# Editing an antibody Fv against a Thermosipho DUF3168 protein

The target, a DUF3168 domain-containing protein from Thermosipho: MFSQIQPLITGLQAYFDNVTLTNDKALQKPNNAVIFIDRVVPEYLTSSRIRKTCELAIMFSIDGTADTAYQTSDTKIADIESVLESTFSYYEIQEIQYSYVNNLHRLFVFVQFTIQWEE

The starting antibody Fv: VH: QVQLVQSGAEVKKPGASVKVSCKASGYTFTSFDMNWMRQAPGQGLEWMGWINSYNGRATYADKFQGRVTFTLDTSISTAYMELSRLRSDDTAVYYCARLMSIRFRAFAYWGQGTLVTVSS VL: DVVMTQSPLSLPVTLGQPASISCRSSQSLVNIHGLSVLHWYLQKPGQSPQLLIYLAFLRFSGVPDRFSGSGSGTDFTLKISRVEAEDVGVYYCMQGYQLPLTFGQGTKLEIK

Computed backbone of the complex, before any changes:
């Protein structure tokens, strides 16, 4: 399972200043991404073939006014999609949530998606 | 546009069972678990448990273990909650709700609620 | 079980004035990512609850920016900068940190 996530981490490093699974301070800085592995569901297709479905999320933030931060988020989401498309044979973006935090002058973006692979 | 639409109100006698449906639309049903809450008249919210929409495995809050059953029909994107051996203190509005994320467990989307009245 | 305690339980507010609701958990809600897994809901009269704030400070989509959340660990606050008539209802905090999921007892906001 981690071998499937490492290429995502590596690919996103071209677009974010830091990409991590575990750094508890990463979300304090803009243009850092935290990847959440929410669950993995195995499905046995045969005794020797397993399909795994993984629910994932990425959270990051962008400094700026609401207008400029939302515009930048379009670029960052396109970057994420580019990495997903080049990394996985199957992915599906499920939802994208936006939250502008006025006193921080920062937009938080939470992208939830699914990947699948066979082993 | 995520929507959760529940079945209509029910009136039951003590000792009976009730089955509430929750039809989901606007998202991939198998990617997000379904939770059930209830709210007795004039009281707060109580979590009853959840069902994994992908594999159908359920987790029940201890208070309801043995009386509640969660099931799915994924072909019509519908979850069900059945509560058996009803008592008068089971009178409540029952809600289905979908989490935003299983990691954070925030209930982003709620059904409209189903009033179940248990009276002798 | 994590006990969630709200104050006040009843909050009469003059239209257009600020309001503040406190929530305290019986244990820290900070997860391994440094996020406090504390959420706020509004239940308007006759309606289902709706998510306002998640992870203590992030507004859910469509929630007006007059709502804000703050706090960390065990002590949390929901603020409404300028109360409007549509804000009437019962506000609940909830912890998503561990099972069973638990709610505060609610704060009823009314226009006086």
């Amino acid at each position: 399972m981690f071998s499937q996530i490492q290429p995502l981490i590596t690919g996103l490093q071209a677009y974010f200043d830091n990409v991590t699974l575990t750094n508890d301070k990463a979300l304090q800085k803009p243009n850092n991404a935290v990847i959440f592995i929410d669950r993995v569901v195995p499905e046995y297709l045969t005794s020797s073939r397993i399909r795994k479905t993984c629910e994932l999320a990425i959270m990051f933030s962008i400094d700026g006014t609401a207008d400029t931060a939302y515009q930048t988020s379009d670029t960052k989401i396109a970057d994420i999609e580019s990495v997903l498309e080049s990394t996985f044979s199957y992915y599906e973006i499920q939802e994208i949530q936006y939250s502008y935090v006025n006193n921080l002058h920062r937009l938080f973006v939470f992208v939830q998606f699914t990947i699948q692979w066979e082993e | 546009q995520v929507q959760l639409v529940q079945s209509g109100a029910e009136v039951k006698k003590p000792g009976a069972s009730v089955k509430v449906s929750c039809k989901a639309s606007g998202y991939t049903f198998t990617s997000f678990d379904m939770n059930w809450m209830r709210q007795a008249p004039g009281q707060g919210l109580e979590w009853m448990g959840w069902i994994n929409s992908y594999n159908g495995r359920a987790t029940y809050a201890d208070k309801f273990q043995g009386r509640v059953t969660f099931t799915l029909d994924t072909s019509i994107s519908t979850a069900y909650m059945e509560l058996s051996r009803l008592r008068s203190d089971d009178t409540a509005v029952y809600y289905c709700a979908r989490l935003m994320s299983i990691r954070f467990r925030a209930f982003a989307y709620w059904g409209q609620g189903t009033l179940v009245t248990v009276s002798s | 079980d994590v006990v969630m305690t709200q104050s006040p339980l009843s909050l009469p507010v003059t239209l257009g004035q600020p309001a503040s609701i406190s929530c305290r958990s019986s244990q820290s809600l900070v997860n391994i990512h440094g996020l406090s897994v504390l959420h706020w809901y509004l239940q308007k009269p006759g309606q289902s609850p709706q998510l306002l704030i998640y992870l203590a400070f992030l507004r859910f989509s469509g929630v007006p920016d007059r709502f804000s959340g703050s706090g960390s660990g065990t002590d949390f606050t929901l603020k409404i900068s300028r109360v409007e008539a549509e804000d009437v209802g019962v506000y609940y905090c909830m912890q998503g940190y561990q099972l069973p999921l638990t709610f505060g007892q609610g704060t009823k906001l009314e226009i006086k």

The site lay mostly on the target's β-strands. The heavy chain met a polar patch around Asp38, Arg39, Gln94 and Glu95, the light chain reached Leu27, Ser99 and Phe108, and both touched Phe36. Antibody residues carry H: or L: and are numbered sequentially along each chain; unprefixed residues belong to the target. All structures and outcomes were computed, with no laboratory measurement.

## Variant 1: L:Leu35→Tyr

L:Leu35→Tyr, in CDR-L1, was predicted to be harmful. Tyrosine rested against Leu27 as leucine had, gaining no partner for its extra bulk. Elsewhere, hydrogen bonds to Glu43 and the Leu21 backbone disappeared, as did packing between H:Phe32 and Glu95.

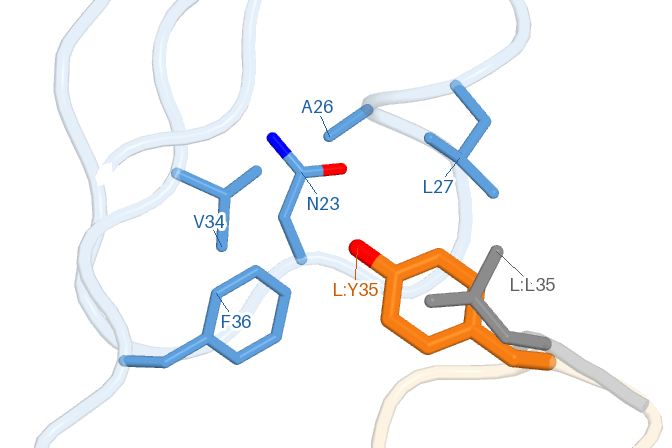
L:Leu35→Tyr, with the old side chain gray, the new one orange, and target residues including Leu27 and Phe36 blue. Only one of the repeated predictions is pictured each time, with dashes for its possible hydrogen bonds; the text goes by what most predictions agree on, which may be fewer bonds.

## Variant 2: H:Ser31→Val + L:His33→Tyr

H:Ser31→Val + L:His33→Tyr was expected to help and became the incumbent, the design on which further edits were made. In CDR-H1, serine had only grazed the target, whereas valine packed against Glu55 and Gln94 and hydrogen-bonded to Arg39 through its backbone. H:Asn52 also bonded to Arg39. In CDR-L1, tyrosine kept histidine's contacts with Val34 and Phe36 but lost its bond to the Leu21 backbone. Closer heavy-chain packing may explain the gain, though neither edit was tested alone.

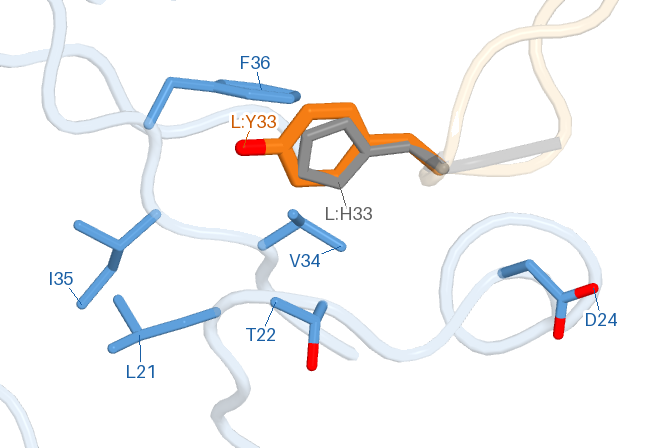
L:His33→Tyr beside Leu21, Val34 and Phe36.

## Variant 3: L:Leu35→Tyr

On the new incumbent, L:Leu35→Tyr was expected to hurt. Leu27 remained the position's only partner. H:Tyr54 gained a hydrogen bond to the Pro42 backbone, but the H:Met100 backbone lost its bond to Gln112, suggesting a shift beyond the edited loop.

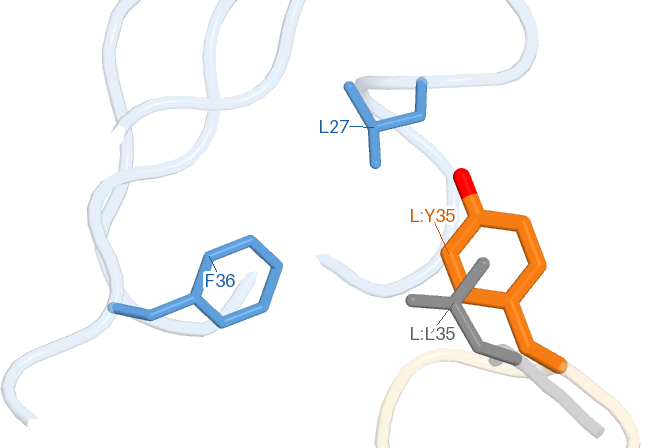
L:Leu35→Tyr with Leu27 and Phe36.

## Variant 4: L:Leu55→Val + L:Leu58→Phe

The CDR-L2 pair L:Leu55→Val + L:Leu58→Phe was predicted to be very harmful. Valine gave up a glancing contact with Met59, while phenylalanine kept Ser99 and Phe108 and added Phe110. However, H:Ser101 came off Phe110, H:Phe104 off Phe36, and L:Tyr33 off Val34. The new ring may have crowded its neighbours, but the edits' effects could not be separated.

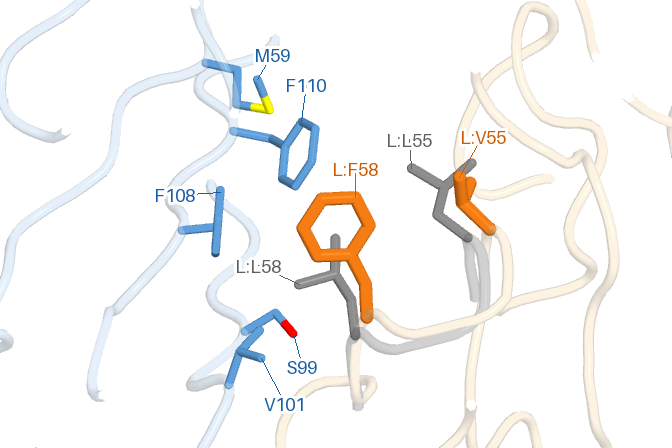
L:Leu55→Val + L:Leu58→Phe near Met59, Ser99, Phe108 and Phe110.

## Variant 5: H:Val31→Tyr

H:Val31→Tyr was expected to hurt badly. Tyrosine retained the Arg39 and Gln94 contacts but exchanged Glu55 for Thr53 and Thr114. H:Asn52 lost its bond to Arg39, although H:Tyr109 engaged Glu95. A compact side chain apparently fitted here better than a long aromatic one.

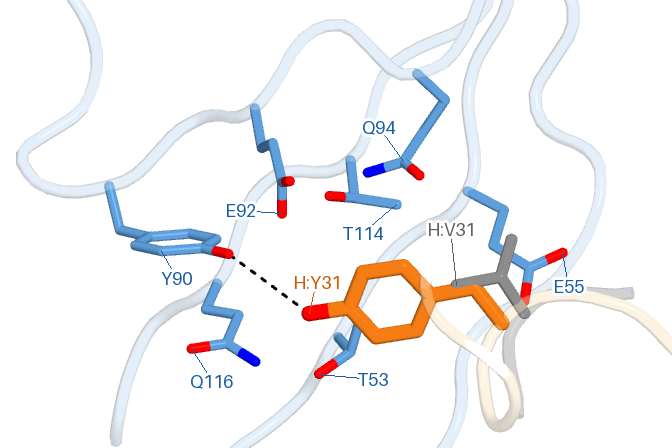
H:Val31→Tyr among Thr53, Glu55, Gln94 and Thr114.

## Variant 6: L:Leu35→Phe

The prediction for L:Leu35→Phe was harmful. The ring reached Met59 as well as Leu27, yet the H:Asn52 bond to Arg39 was lost. Since phenylalanine lacks tyrosine's hydroxyl, that group alone was unlikely to explain the earlier results at this position.

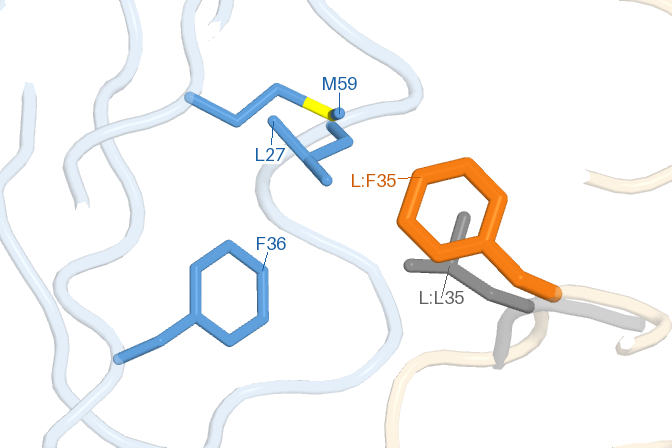
L:Leu35→Phe with Leu27, Phe36 and Met59.

## Variant 7: H:Ile102→Arg + L:Arg59→Pro

Together, H:Ile102→Arg + L:Arg59→Pro were predicted to be helpful, and both entered the incumbent. In CDR-H3, isoleucine had lain against Arg39. Arginine kept that contact despite the like charge, touched Asp38 and formed a salt bridge with Glu55.

In CDR-L2, proline preserved the backbone bond to Ser99 and replaced a hydrogen bond to the Tyr100 backbone with packing against Ser99 and Tyr100. Framework residue L:Tyr54 also bonded to Ser99. Charge pairing, a stiffer loop or both could have contributed.

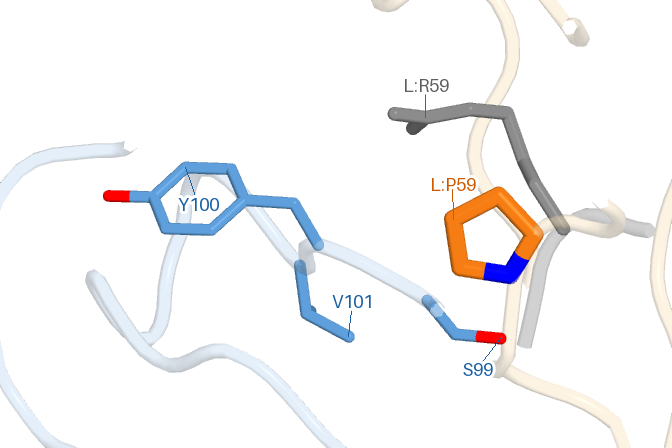
L:Arg59→Pro alongside Ser99, Tyr100 and Val101.

## Variant 8: L:Leu35→Tyr

In this background, L:Leu35→Tyr was predicted to be harmless, but offered no advantage, so leucine stayed. Tyrosine now touched Phe36 in addition to Leu27, and no contacts were lost elsewhere. The ring's cost seemed to depend on the surrounding interface.

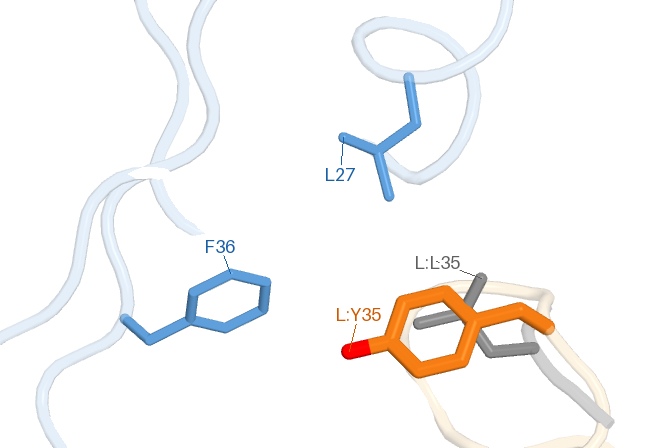
L:Leu35→Tyr next to Leu27 and Phe36.

## Variant 9: H:Tyr54→His

H:Tyr54→His, in CDR-H2, was expected neither to help nor to hurt and was not kept. Either ring could lie against Val41, which may explain the tolerance, although the H:Thr30 backbone lost its bond to Arg39.

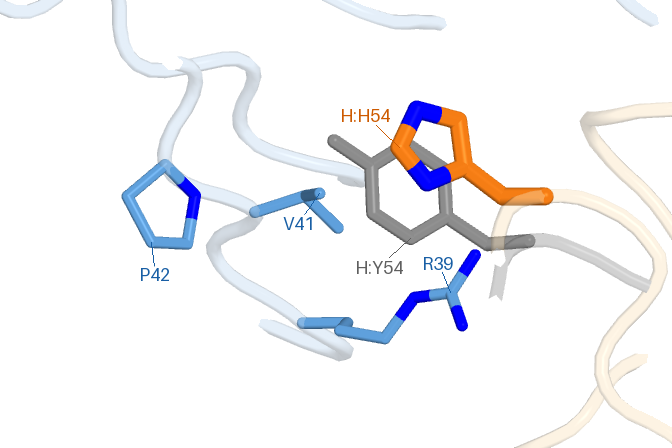
H:Tyr54→His near Arg39, Val41 and Pro42.

## Variant 10: H:Arg102→Leu + L:Pro59→Arg

H:Arg102→Leu + L:Pro59→Arg was predicted to be harmful. Leucine touched Asp38, Arg39 and Glu55 but could not form a salt bridge. The restored L:Arg59 recovered its Tyr100 backbone bond at the expense of proline's packing, and L:Tyr54 let go of Ser99. Both edits from variant 7 were removed at once, leaving their individual worth unresolved.

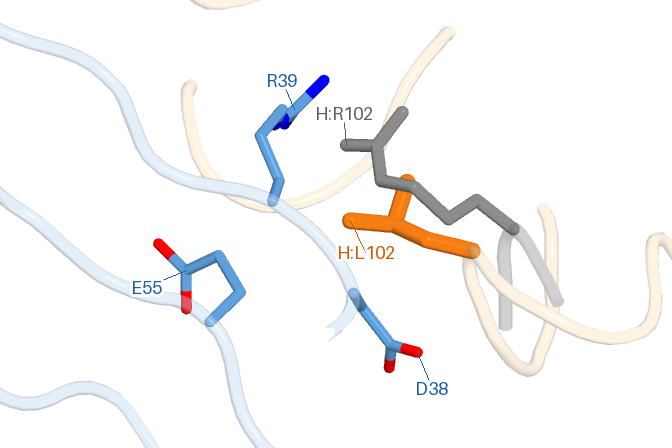
H:Arg102→Leu with Asp38, Arg39 and Glu55.

## Variant 11: H:Arg102→His + L:Tyr33→Asp

H:Arg102→His + L:Tyr33→Asp was predicted to be harmless, leaving the incumbent unchanged. Histidine replaced the Glu55 salt bridge with a hydrogen bond, while aspartate kept Phe36 but lost Thr22. Elsewhere, a new bond to Glu43 and added light-chain packing may have offset losses that included the salt bridge from H:Arg103 to Asp38.

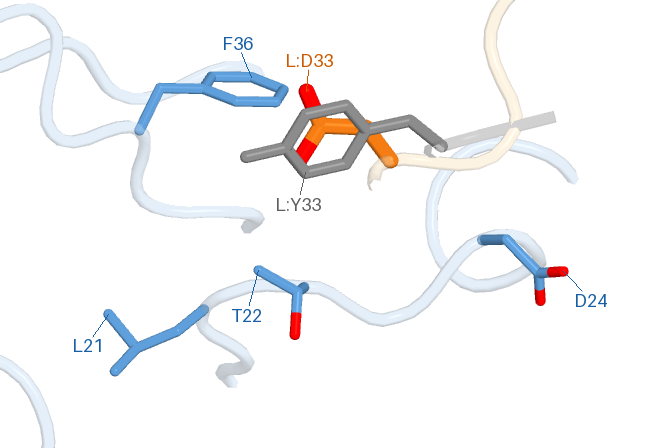
L:Tyr33→Asp beside Leu21, Thr22, Asp24 and Phe36.

## Variant 12: H:Arg103→Asn

The single CDR-H3 edit H:Arg103→Asn was expected to help and was carried forward. Asparagine preserved the Phe36 packing and the Ile37 backbone bond but surrendered the Asp38 salt bridge. H:Arg102 then switched its own salt bridge from Glu55 to Asp38 and added a backbone bond there, while L:Leu35 reached Phe36. One arginine may have suited this patch better than two, given the positive Arg39 nearby.

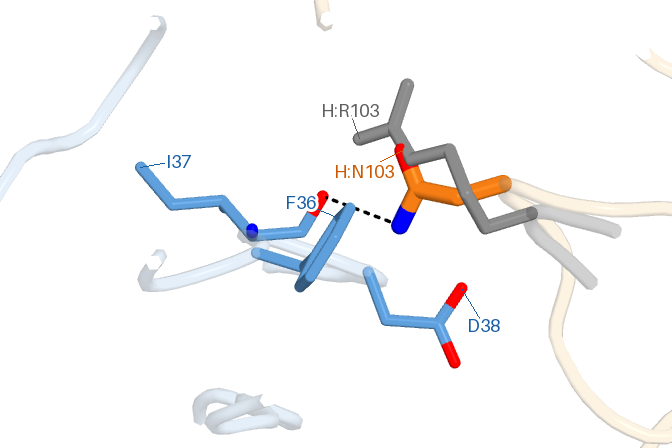
H:Arg103→Asn along Phe36, Ile37 and Asp38.

## Variant 13: H:Phe32→Asn + H:Phe104→Tyr

H:Phe32→Asn + H:Phe104→Tyr was predicted to be severely harmful. In CDR-H1, phenylalanine had covered Gln94, Glu95 and Gln112, whereas asparagine found no lasting partner. In CDR-H3, tyrosine held Phe110 but lost Phe36 and Met59, perhaps because its hydroxyl suited that nonpolar surface poorly. H:Asn103 also lost both its contacts. Either edit could have driven the decline.

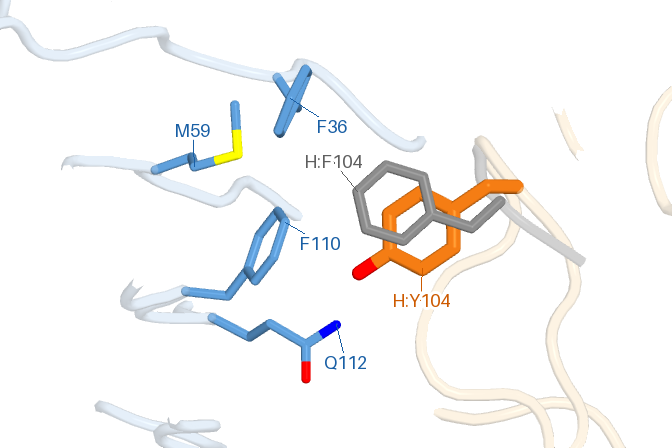
H:Phe104→Tyr among Phe36, Met59, Phe110 and Gln112.

## Variant 14: H:Phe32→Ile + L:Tyr33→Ser

H:Phe32→Ile + L:Tyr33→Ser was expected to hurt. Isoleucine, though hydrophobic, only brushed Asp38 and Gln112 in place of phenylalanine's broad contact. Serine likewise lost tyrosine's packing against Leu21, Thr22, Val34 and Phe36, and the salt bridge from H:Asp33 to Arg39 broke. Both smaller side chains probably lacked the reach of the rings, though their separate costs were unknown.

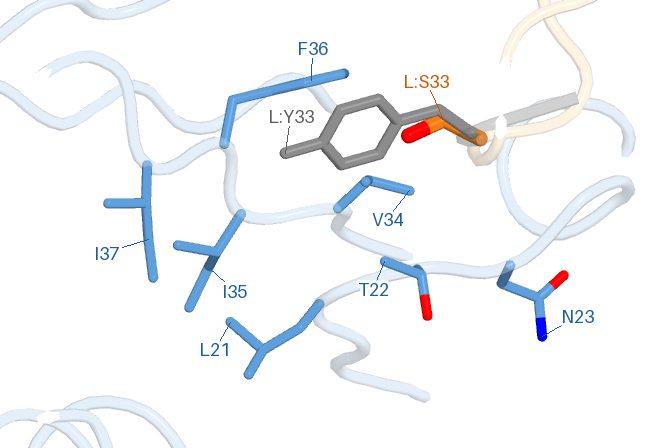
L:Tyr33→Ser near Leu21, Thr22, Val34 and Phe36.

## The final design

Variant 12 was the best overall, with predicted binding far better than the starting design's. It carried H:Ser31→Val + H:Ile102→Arg + H:Arg103→Asn + L:His33→Tyr + L:Arg59→Pro.

Its sequence: VH: QVQLVQSGAEVKKPGASVKVSCKASGYTFTVFDMNWMRQAPGQGLEWMGWINSYNGRATYADKFQGRVTFTLDTSISTAYMELSRLRSDDTAVYYCARLMSRNFRAFAYWGQGTLVTVSS VL: DVVMTQSPLSLPVTLGQPASISCRSSQSLVNIYGLSVLHWYLQKPGQSPQLLIYLAFLPFSGVPDRFSGSGSGTDFTLKISRVEAEDVGVYYCMQGYQLPLTFGQGTKLEIK

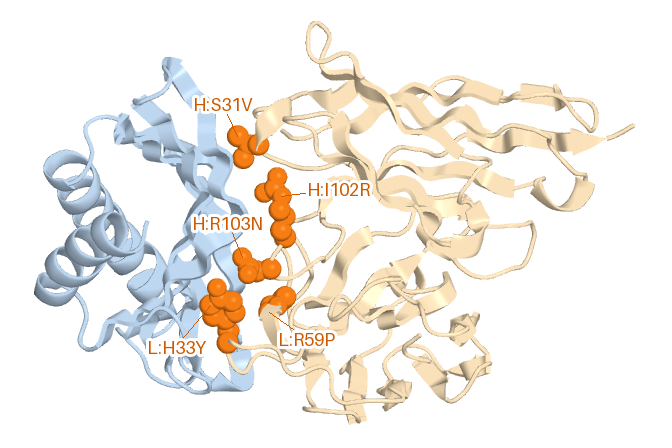
The final complex, with the target pale blue, the binder pale orange, and side chains that differ from the start as orange spheres.

## What this target wants from a binder

Around Gln94, the predictions favored compact H:Val31 beside aromatic H:Phe32. At Asp38 and Arg39, they favored H:Arg102 followed by neutral, hydrogen-bonding H:Asn103, the only helpful edit tested alone. H:Asp33 and H:Arg98, never edited, supplied salt bridges to Arg39 and Glu95, respectively.

On the nonpolar surface around Phe36, Met59, Phe108 and Phe110, the favored arrangement used H:Phe104, L:Leu35 and L:Leu58. L:Tyr33 added packing, although aspartate was tolerated there in one pair, and L:Pro59 met Ser99 and Tyr100.

The predictions argued against tyrosine at H:31 and against rings at L:35, which were at best harmless. Less directly, paired edits warned against replacing H:Phe32, adding a hydroxyl to H:Phe104 or enlarging L:Leu58. Extra bulk tended to be disfavored when contacts elsewhere were lost with it.